# Mutations in an antibody Fv designed against a clostridial FCD domain-containing protein

## The starting design

The starting design was an antibody Fv modelled against an FCD domain-containing protein from Clostridium, whose sequence here may represent a single domain. All structures and binding effects described below were obtained by prediction, and none by measurement.

Target sequence: MNLYEMTKNEVLEMEYNKLNKQMQEIWNQQLKNPNGWTKTKFERVIAEHKVAIMDAIWTGKIIDDKVLNDYSDIQERFKKEIGENKNIKYKF

Starting heavy and light variable domains: VH: EVKLEESGGGLVQPGGSLKLSCAASGFTYKFGAMSWVRQTPDKRLELVAATDEYGDKTYYPDSVKGRFTISRDRAKNTLYLQMSSLKSEDTAMYYCTRDYRYLPYSLYYWGQGTLVTVSA VL: DIVMTQSQKFMSTSVGDRVTVTCKASQNVDDYLAWYQQKPGQSPKGLIYSASNRASGVPDRFIGSGSGTDFTLTISNVQSGDLAEYFCQQDFYYPLTFGAGTKLELK

Residues are numbered sequentially along each chain, without an antibody numbering scheme. Antibody residues are labelled heavy or light.

The Fv lay along a helical face of the target. At one end, light Phe92 rested against target Trp37, Thr40, Lys41 and Arg44, with light Asn28, Asp30, Tyr32, Asp91 and Tyr93 around it. In the middle, the heavy CDR-H3 loop covered target Ala47, Glu48 and Val51 and formed a salt bridge to Asp55. At the other end, heavy Lys30, Phe31 and Tyr54 together met a largely hydrophobic patch comprising target Met54, Trp58 and Phe78.

Each mutant was built from and compared with the best design at that point, termed the parent.

## Heavy R101K + heavy Y105L + light F92R

This triple mutation was predicted to diminish binding greatly, and the mutant could not be placed reliably on the target. In the parent, heavy Arg101 paired with target Asp55 and heavy Tyr105 touched target Ala47. An arginine in place of light Phe92 would bring positive charge beside target Lys41 and Arg44. Repulsion there was plausible, although the other mutations may have contributed.

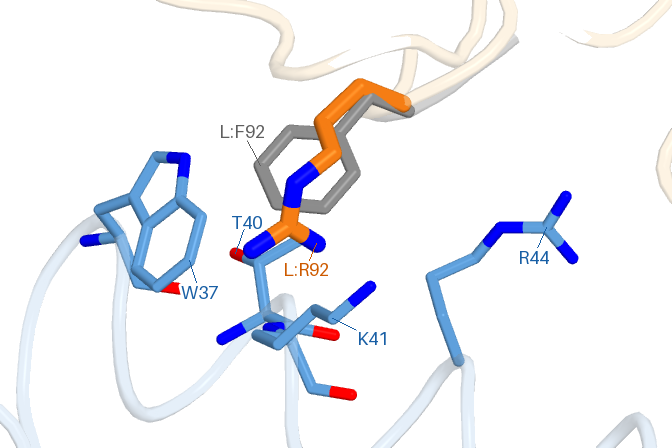
Light F92R, overlaid on the parent's pose near target Trp37, Thr40, Lys41 and Arg44, with the old side chain in gray, the new one in orange and target residues in blue. Only one of the repeated predictions is pictured each time, with dashes for its possible hydrogen bonds; the text follows the consensus of the predictions, so the two can differ.

## Light Y32F

Computed binding went down with light Y32F, and no dependable pose emerged. The tyrosine had lain against target Arg44 and Glu48 and formed a hydrogen bond to the latter. Since phenylalanine retains the ring and lacks only the hydroxyl, that hydrogen bond probably mattered.

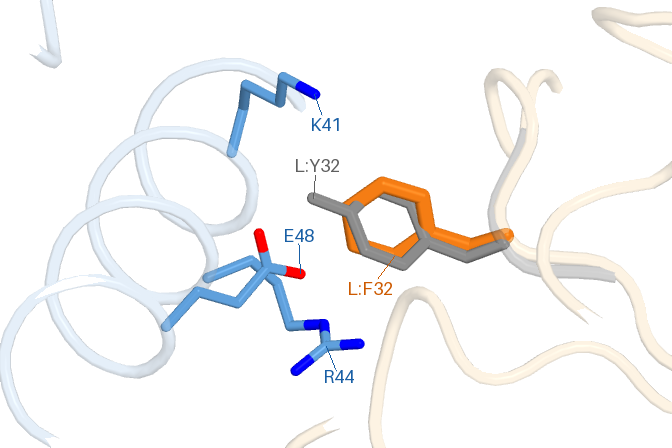
Light Y32F, superimposed on the parent's pose beside target Lys41, Arg44 and Glu48.

## Heavy Y102F + light D30S + light F92P

Predicted binding was much weaker for this combination, whose placement was uncertain. Heavy Tyr102 had made no persistent target contact, so the light mutations were the likelier causes. Serine could not reproduce the salt bridge from light Asp30 to target Lys41, while proline would remove the broad aromatic surface of light Phe92 and constrain its loop.

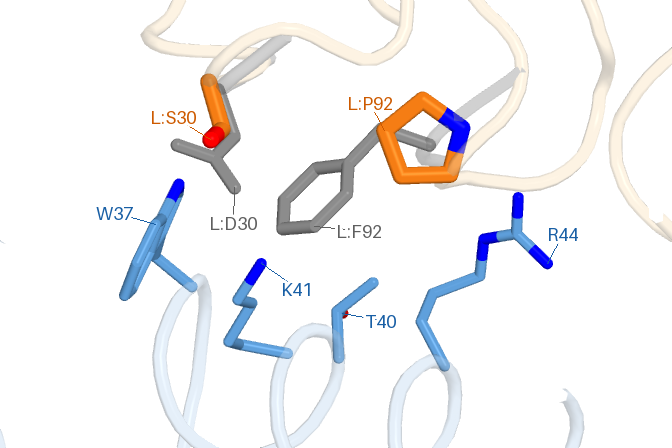
Light F92P and D30S, overlaid on the parent's pose with target Trp37, Thr40, Lys41 and Arg44.

## Heavy F31Y + heavy Y54W + light D30W

These three mutations were expected to reduce affinity and left the binding mode unresolved. Each enlarged an interface residue: heavy Phe31 had touched target Trp58 and Phe78, heavy Tyr54 had touched target Met54, Arg77 and Phe78, and light Asp30 had paired with target Lys41. Crowding or the lost charge pair could have been responsible.

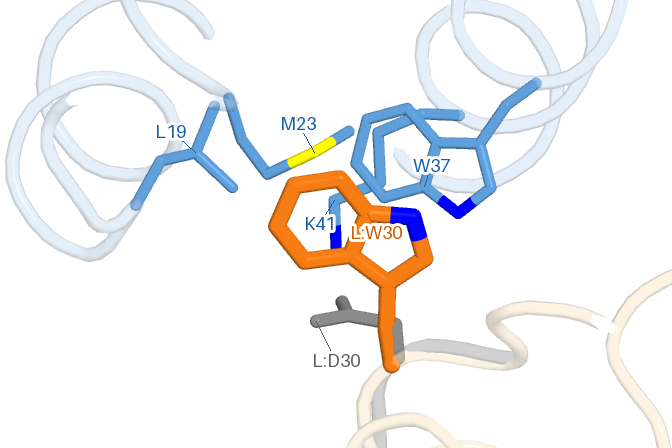
Light D30W, set on the parent's pose among target Leu19, Met23, Trp37 and Lys41.

## Light F92L

Light F92L alone was predicted to diminish binding sharply, leaving no credible pose. Leucine is hydrophobic but smaller and branched, and presumably could not span target Trp37, Thr40, Lys41 and Arg44 as the flat ring had. A need for that ring would also fit the results with arginine and proline.

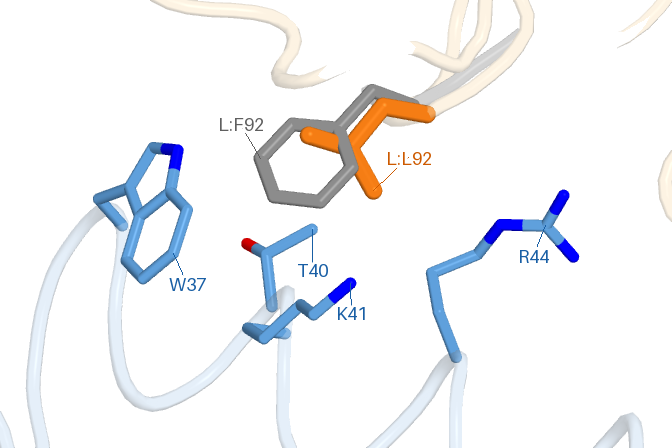
Light F92L, superimposed on the parent's pose against target Trp37, Thr40, Lys41 and Arg44.

## Heavy K30W + heavy G55I + heavy T58D

Computed binding went up with these mutations, and the mutant became the parent. Heavy Trp30 touched target Trp58, as the lysine had, and added a backbone hydrogen bond to target Asp55. Neither heavy Ile55 nor heavy Asp58 made lasting contact.

Nearby, heavy Phe31, Tyr54 and Tyr102 gained contacts with target Met54, Val51 and Ala52, respectively. Heavy Glu53 left target Met54, and target Arg77 lost both its contact with heavy Tyr54 and its salt bridge with heavy Asp56. The loops may have settled more closely onto the nonpolar face, but no single mutation could be credited.

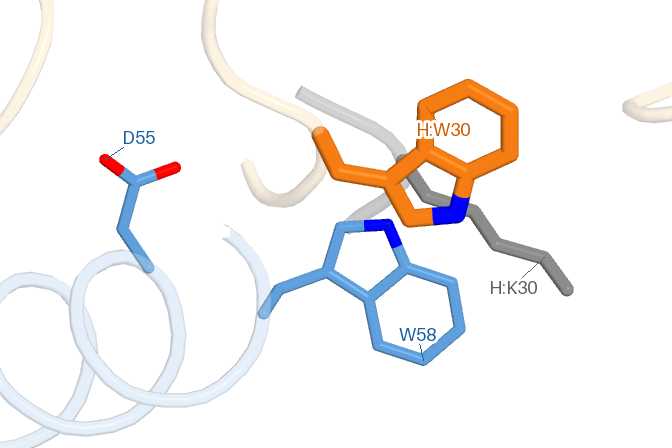
Heavy K30W beside target Asp55 and Trp58.

## Heavy F31S + light F92P

This pair was expected to reduce affinity severely, and the complex could not be modelled with confidence. It removed an aromatic ring from each end of the interface. Heavy Phe31 had covered target Met54, Trp58 and Phe78, a surface poorly suited to a small, polar serine, and light Phe92 had already proved sensitive to replacement.

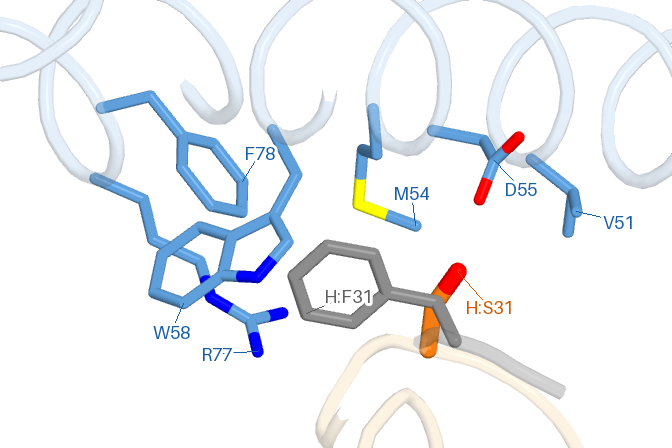
Heavy F31S, overlaid on the parent's pose near target Met54, Trp58 and Phe78.

## Light D30M + light Y32N

With both mutations, predicted binding was far weaker and the pose was indeterminate. Methionine lacked the charge with which light Asp30 engaged target Lys41. Asparagine was probably too short to replace light Tyr32, either along target Arg44 or in the hydrogen bond to target Glu48.

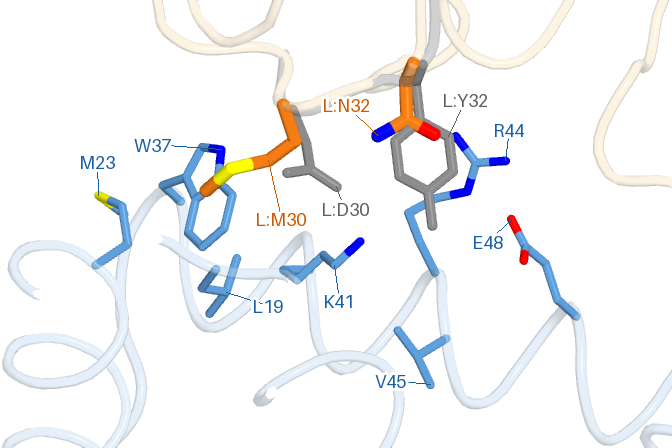
Light D30M and Y32N, set on the parent's pose near target Trp37, Lys41, Arg44 and Glu48.

## Heavy D99S + heavy Y105H

Together these mutations were predicted to boost binding, and both were carried forward. Heavy position 99 made no stable target contact before or afterwards. Heavy Tyr105 had touched target Arg44 in the parent, whereas the histidine did not, and heavy Pro104 lost its contacts with target Glu48 and Val51. The contacts therefore did not explain the gain; an effect on CDR-H3 conformation was one possibility.

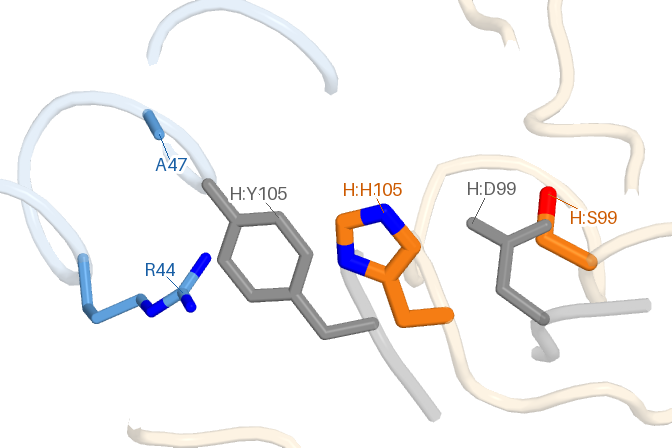
Heavy Y105H and D99S, shown with target Arg44 and Ala47.

## Heavy F31Y + heavy Y54I + light D30S

Computed binding fell steeply for this mutant, and the Fv shifted on the target. Heavy Tyr31 touched target Met54 and Asp55 but lacked the phenylalanine's contacts with Trp58 and Phe78. Heavy Ile54 retained target Ala47 and Val51 while losing Lys50 and Met54.

Light Ser30 escaped the aspartate's unfavorable proximity to target Glu15, but lost contact with target Trp37 and exchanged the Lys41 salt bridge for a hydrogen bond. Light Asn28 also lost its hydrogen bonds to target Trp37. Both ends of the interface thus appeared to loosen, although light Tyr32 gained a contact with target Lys41.

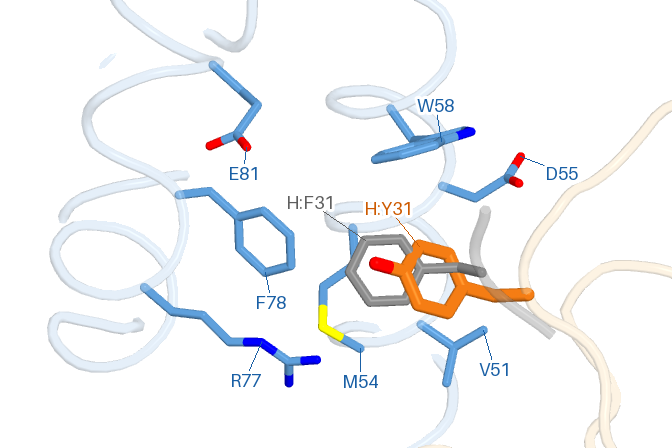
Heavy F31Y near target Met54, Asp55, Trp58 and Phe78.

## Heavy F31R + heavy Y102W + light Y32R

Predicted binding was weaker with these substitutions, again with a displaced pose. Heavy Arg31 made none of the phenylalanine's hydrophobic contacts, and heavy Trp30 left target Trp58. Heavy Trp102 only grazed target Asp55, whereas the tyrosine had reached target Leu3, Val51 and Ala52. Light Arg32 formed a salt bridge with target Glu48 but lay close to the like-charged Arg44. That bridge and new contacts from heavy Arg101, Pro104 and His105 apparently failed to compensate.

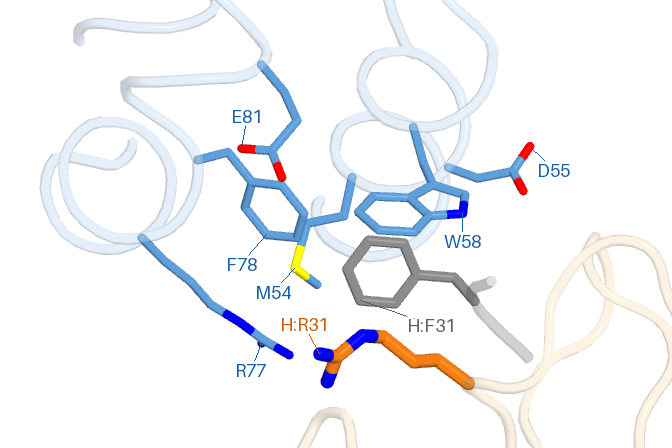
Heavy F31R near target Met54, Trp58 and Phe78.

## Heavy W30K

Restoring the original lysine was expected to enhance affinity, and this mutant became the parent. Lysine touched target Trp58 as tryptophan had, plausibly through its aliphatic stem. The pose shifted, and heavy Phe31 gained a contact with target Asp55. Tryptophan was thus unnecessary in this background, which suggested that the earlier gain owed more to heavy G55I, heavy T58D or both.

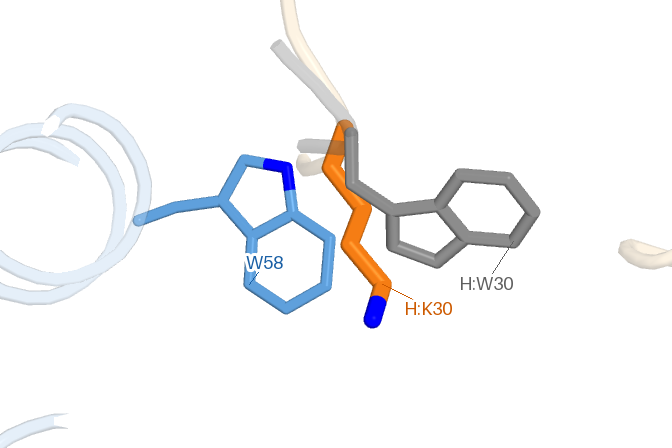
Heavy W30K next to target Trp58.

## Light Y94T

Light Y94T was predicted to diminish binding. The tyrosine had only brushed target Arg44, threonine made no consistent contact, and heavy Tyr102 gained one with target Ala52. These small differences did not readily account for the decline, so the ring may have helped support the surrounding loops.

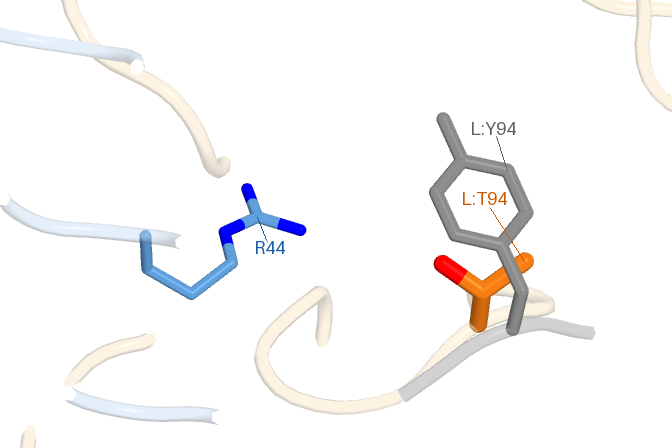
Light Y94T near target Arg44.

## Heavy F31V + heavy R101L

Computed binding went down markedly with this pair. Heavy Val31 retained target Met54, Asp55 and Trp58 but no longer reached Phe78. Heavy Leu101 lay against target Asp55 without the arginine's salt bridge, placing a nonpolar group beside a carboxylate. Either loss could have outweighed the new contact between heavy Tyr54 and target Val51.

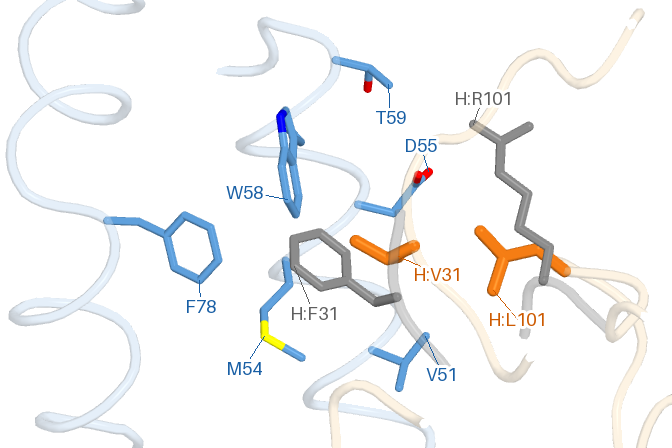
Heavy F31V and R101L, shown with target Met54, Asp55, Trp58 and Phe78.

## Heavy P104L + light D30Y + light Y94F

This combination was expected to reduce affinity substantially and yielded no trustworthy pose. Heavy Pro104 had fitted against target Ala47, Glu48 and Val51, where leucine would add bulk and relax the backbone. Light D30Y removed the charge facing target Lys41, while light Y94F altered a residue on the fringe of target Arg44. Their effects could not be separated.

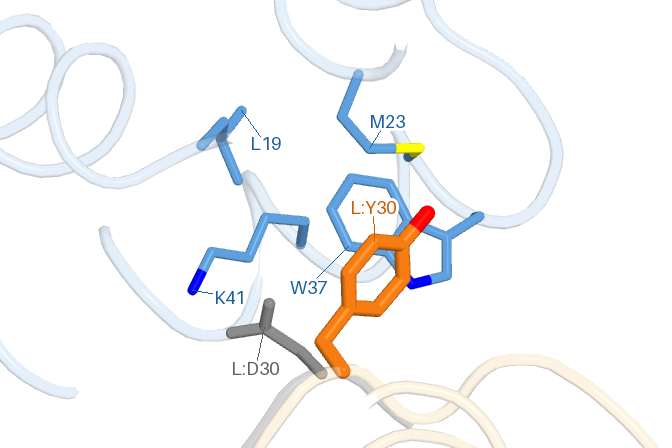
Light D30Y, superimposed on the parent's pose near target Trp37 and Lys41.

## Light Y32F + light Y93N

Predicted binding was much weaker for this double mutant, which could not be positioned with any certainty. Light Y32F again removed the hydroxyl directed at target Glu48, and light Y93N removed the ring resting on target Thr40. The decline exceeded that for Y32F alone, hinting at a role for light Tyr93, although the parents differed.

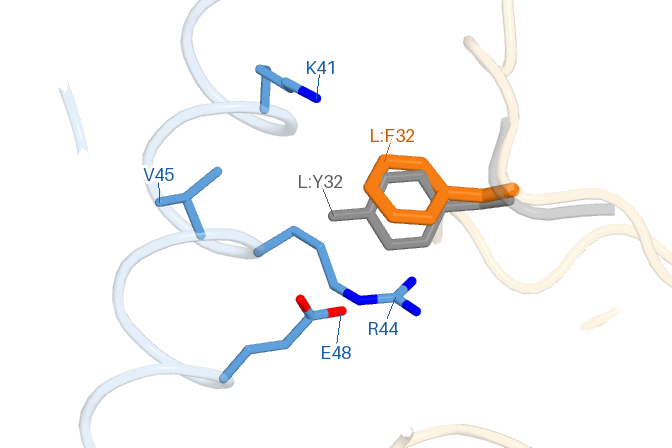
Light Y32F with target Lys41, Arg44, Val45 and Glu48.

## The final design

The best design overall was the heavy W30K revertant, which differed from the start by heavy G55I + T58D + D99S + Y105H.

Final sequences: VH: EVKLEESGGGLVQPGGSLKLSCAASGFTYKFGAMSWVRQTPDKRLELVAATDEYIDKDYYPDSVKGRFTISRDRAKNTLYLQMSSLKSEDTAMYYCTRSYRYLPHSLYYWGQGTLVTVSA VL: DIVMTQSQKFMSTSVGDRVTVTCKASQNVDDYLAWYQQKPGQSPKGLIYSASNRASGVPDRFIGSGSGTDFTLTISNVQSGDLAEYFCQQDFYYPLTFGAGTKLELK

Its predicted binding was far stronger than that of the starting design, and its interface was modelled with confidence. In this model, heavy Ile55 lay against target Ala47, Val51 and Met54, heavy His105 touched target Arg44, and heavy Tyr102 formed a hydrogen bond to target Asp55.

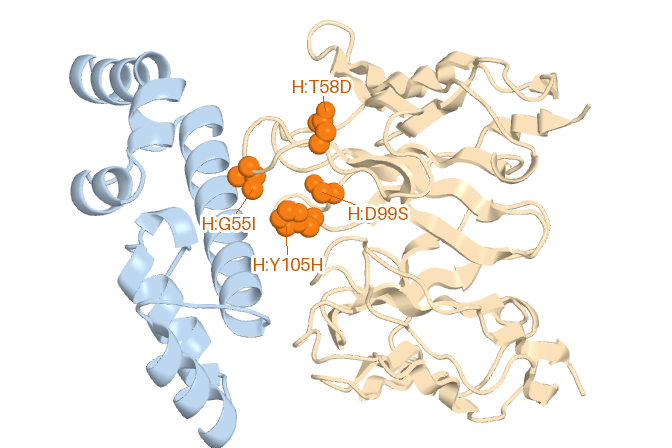
The final complex, with the target in pale blue, the Fv in pale orange and side chains differing from the start as orange spheres.

## What the target wanted from a binder

The predictions favored aromatic rings at both ends of the helical face, supported by matched polar groups. Single mutations gave the clearest evidence: light position 92 needed phenylalanine across target Trp37 to Arg44, and light position 32 needed tyrosine, with its hydroxyl toward target Glu48. Tyrosine was also preferred to threonine at light 94, and lysine to tryptophan at heavy 30.

Combined mutations gave less direct support for phenylalanine at heavy 31 against target Met54, Trp58 and Phe78, aspartate at light 30 opposite target Lys41, and arginine at heavy 101 opposite target Asp55. The favored designs also retained heavy Tyr54, heavy Pro104 and light Tyr93. Their improvements arose at heavy 55, 58, 99 and 105, all changed in groups, with isoleucine at heavy 55 finally covering nonpolar target surface.

The predictions argued against shrinking the aromatic anchors, neutralizing either salt bridge, placing positive charge beside target Lys41 and Arg44, or assuming that a larger side chain would fit better.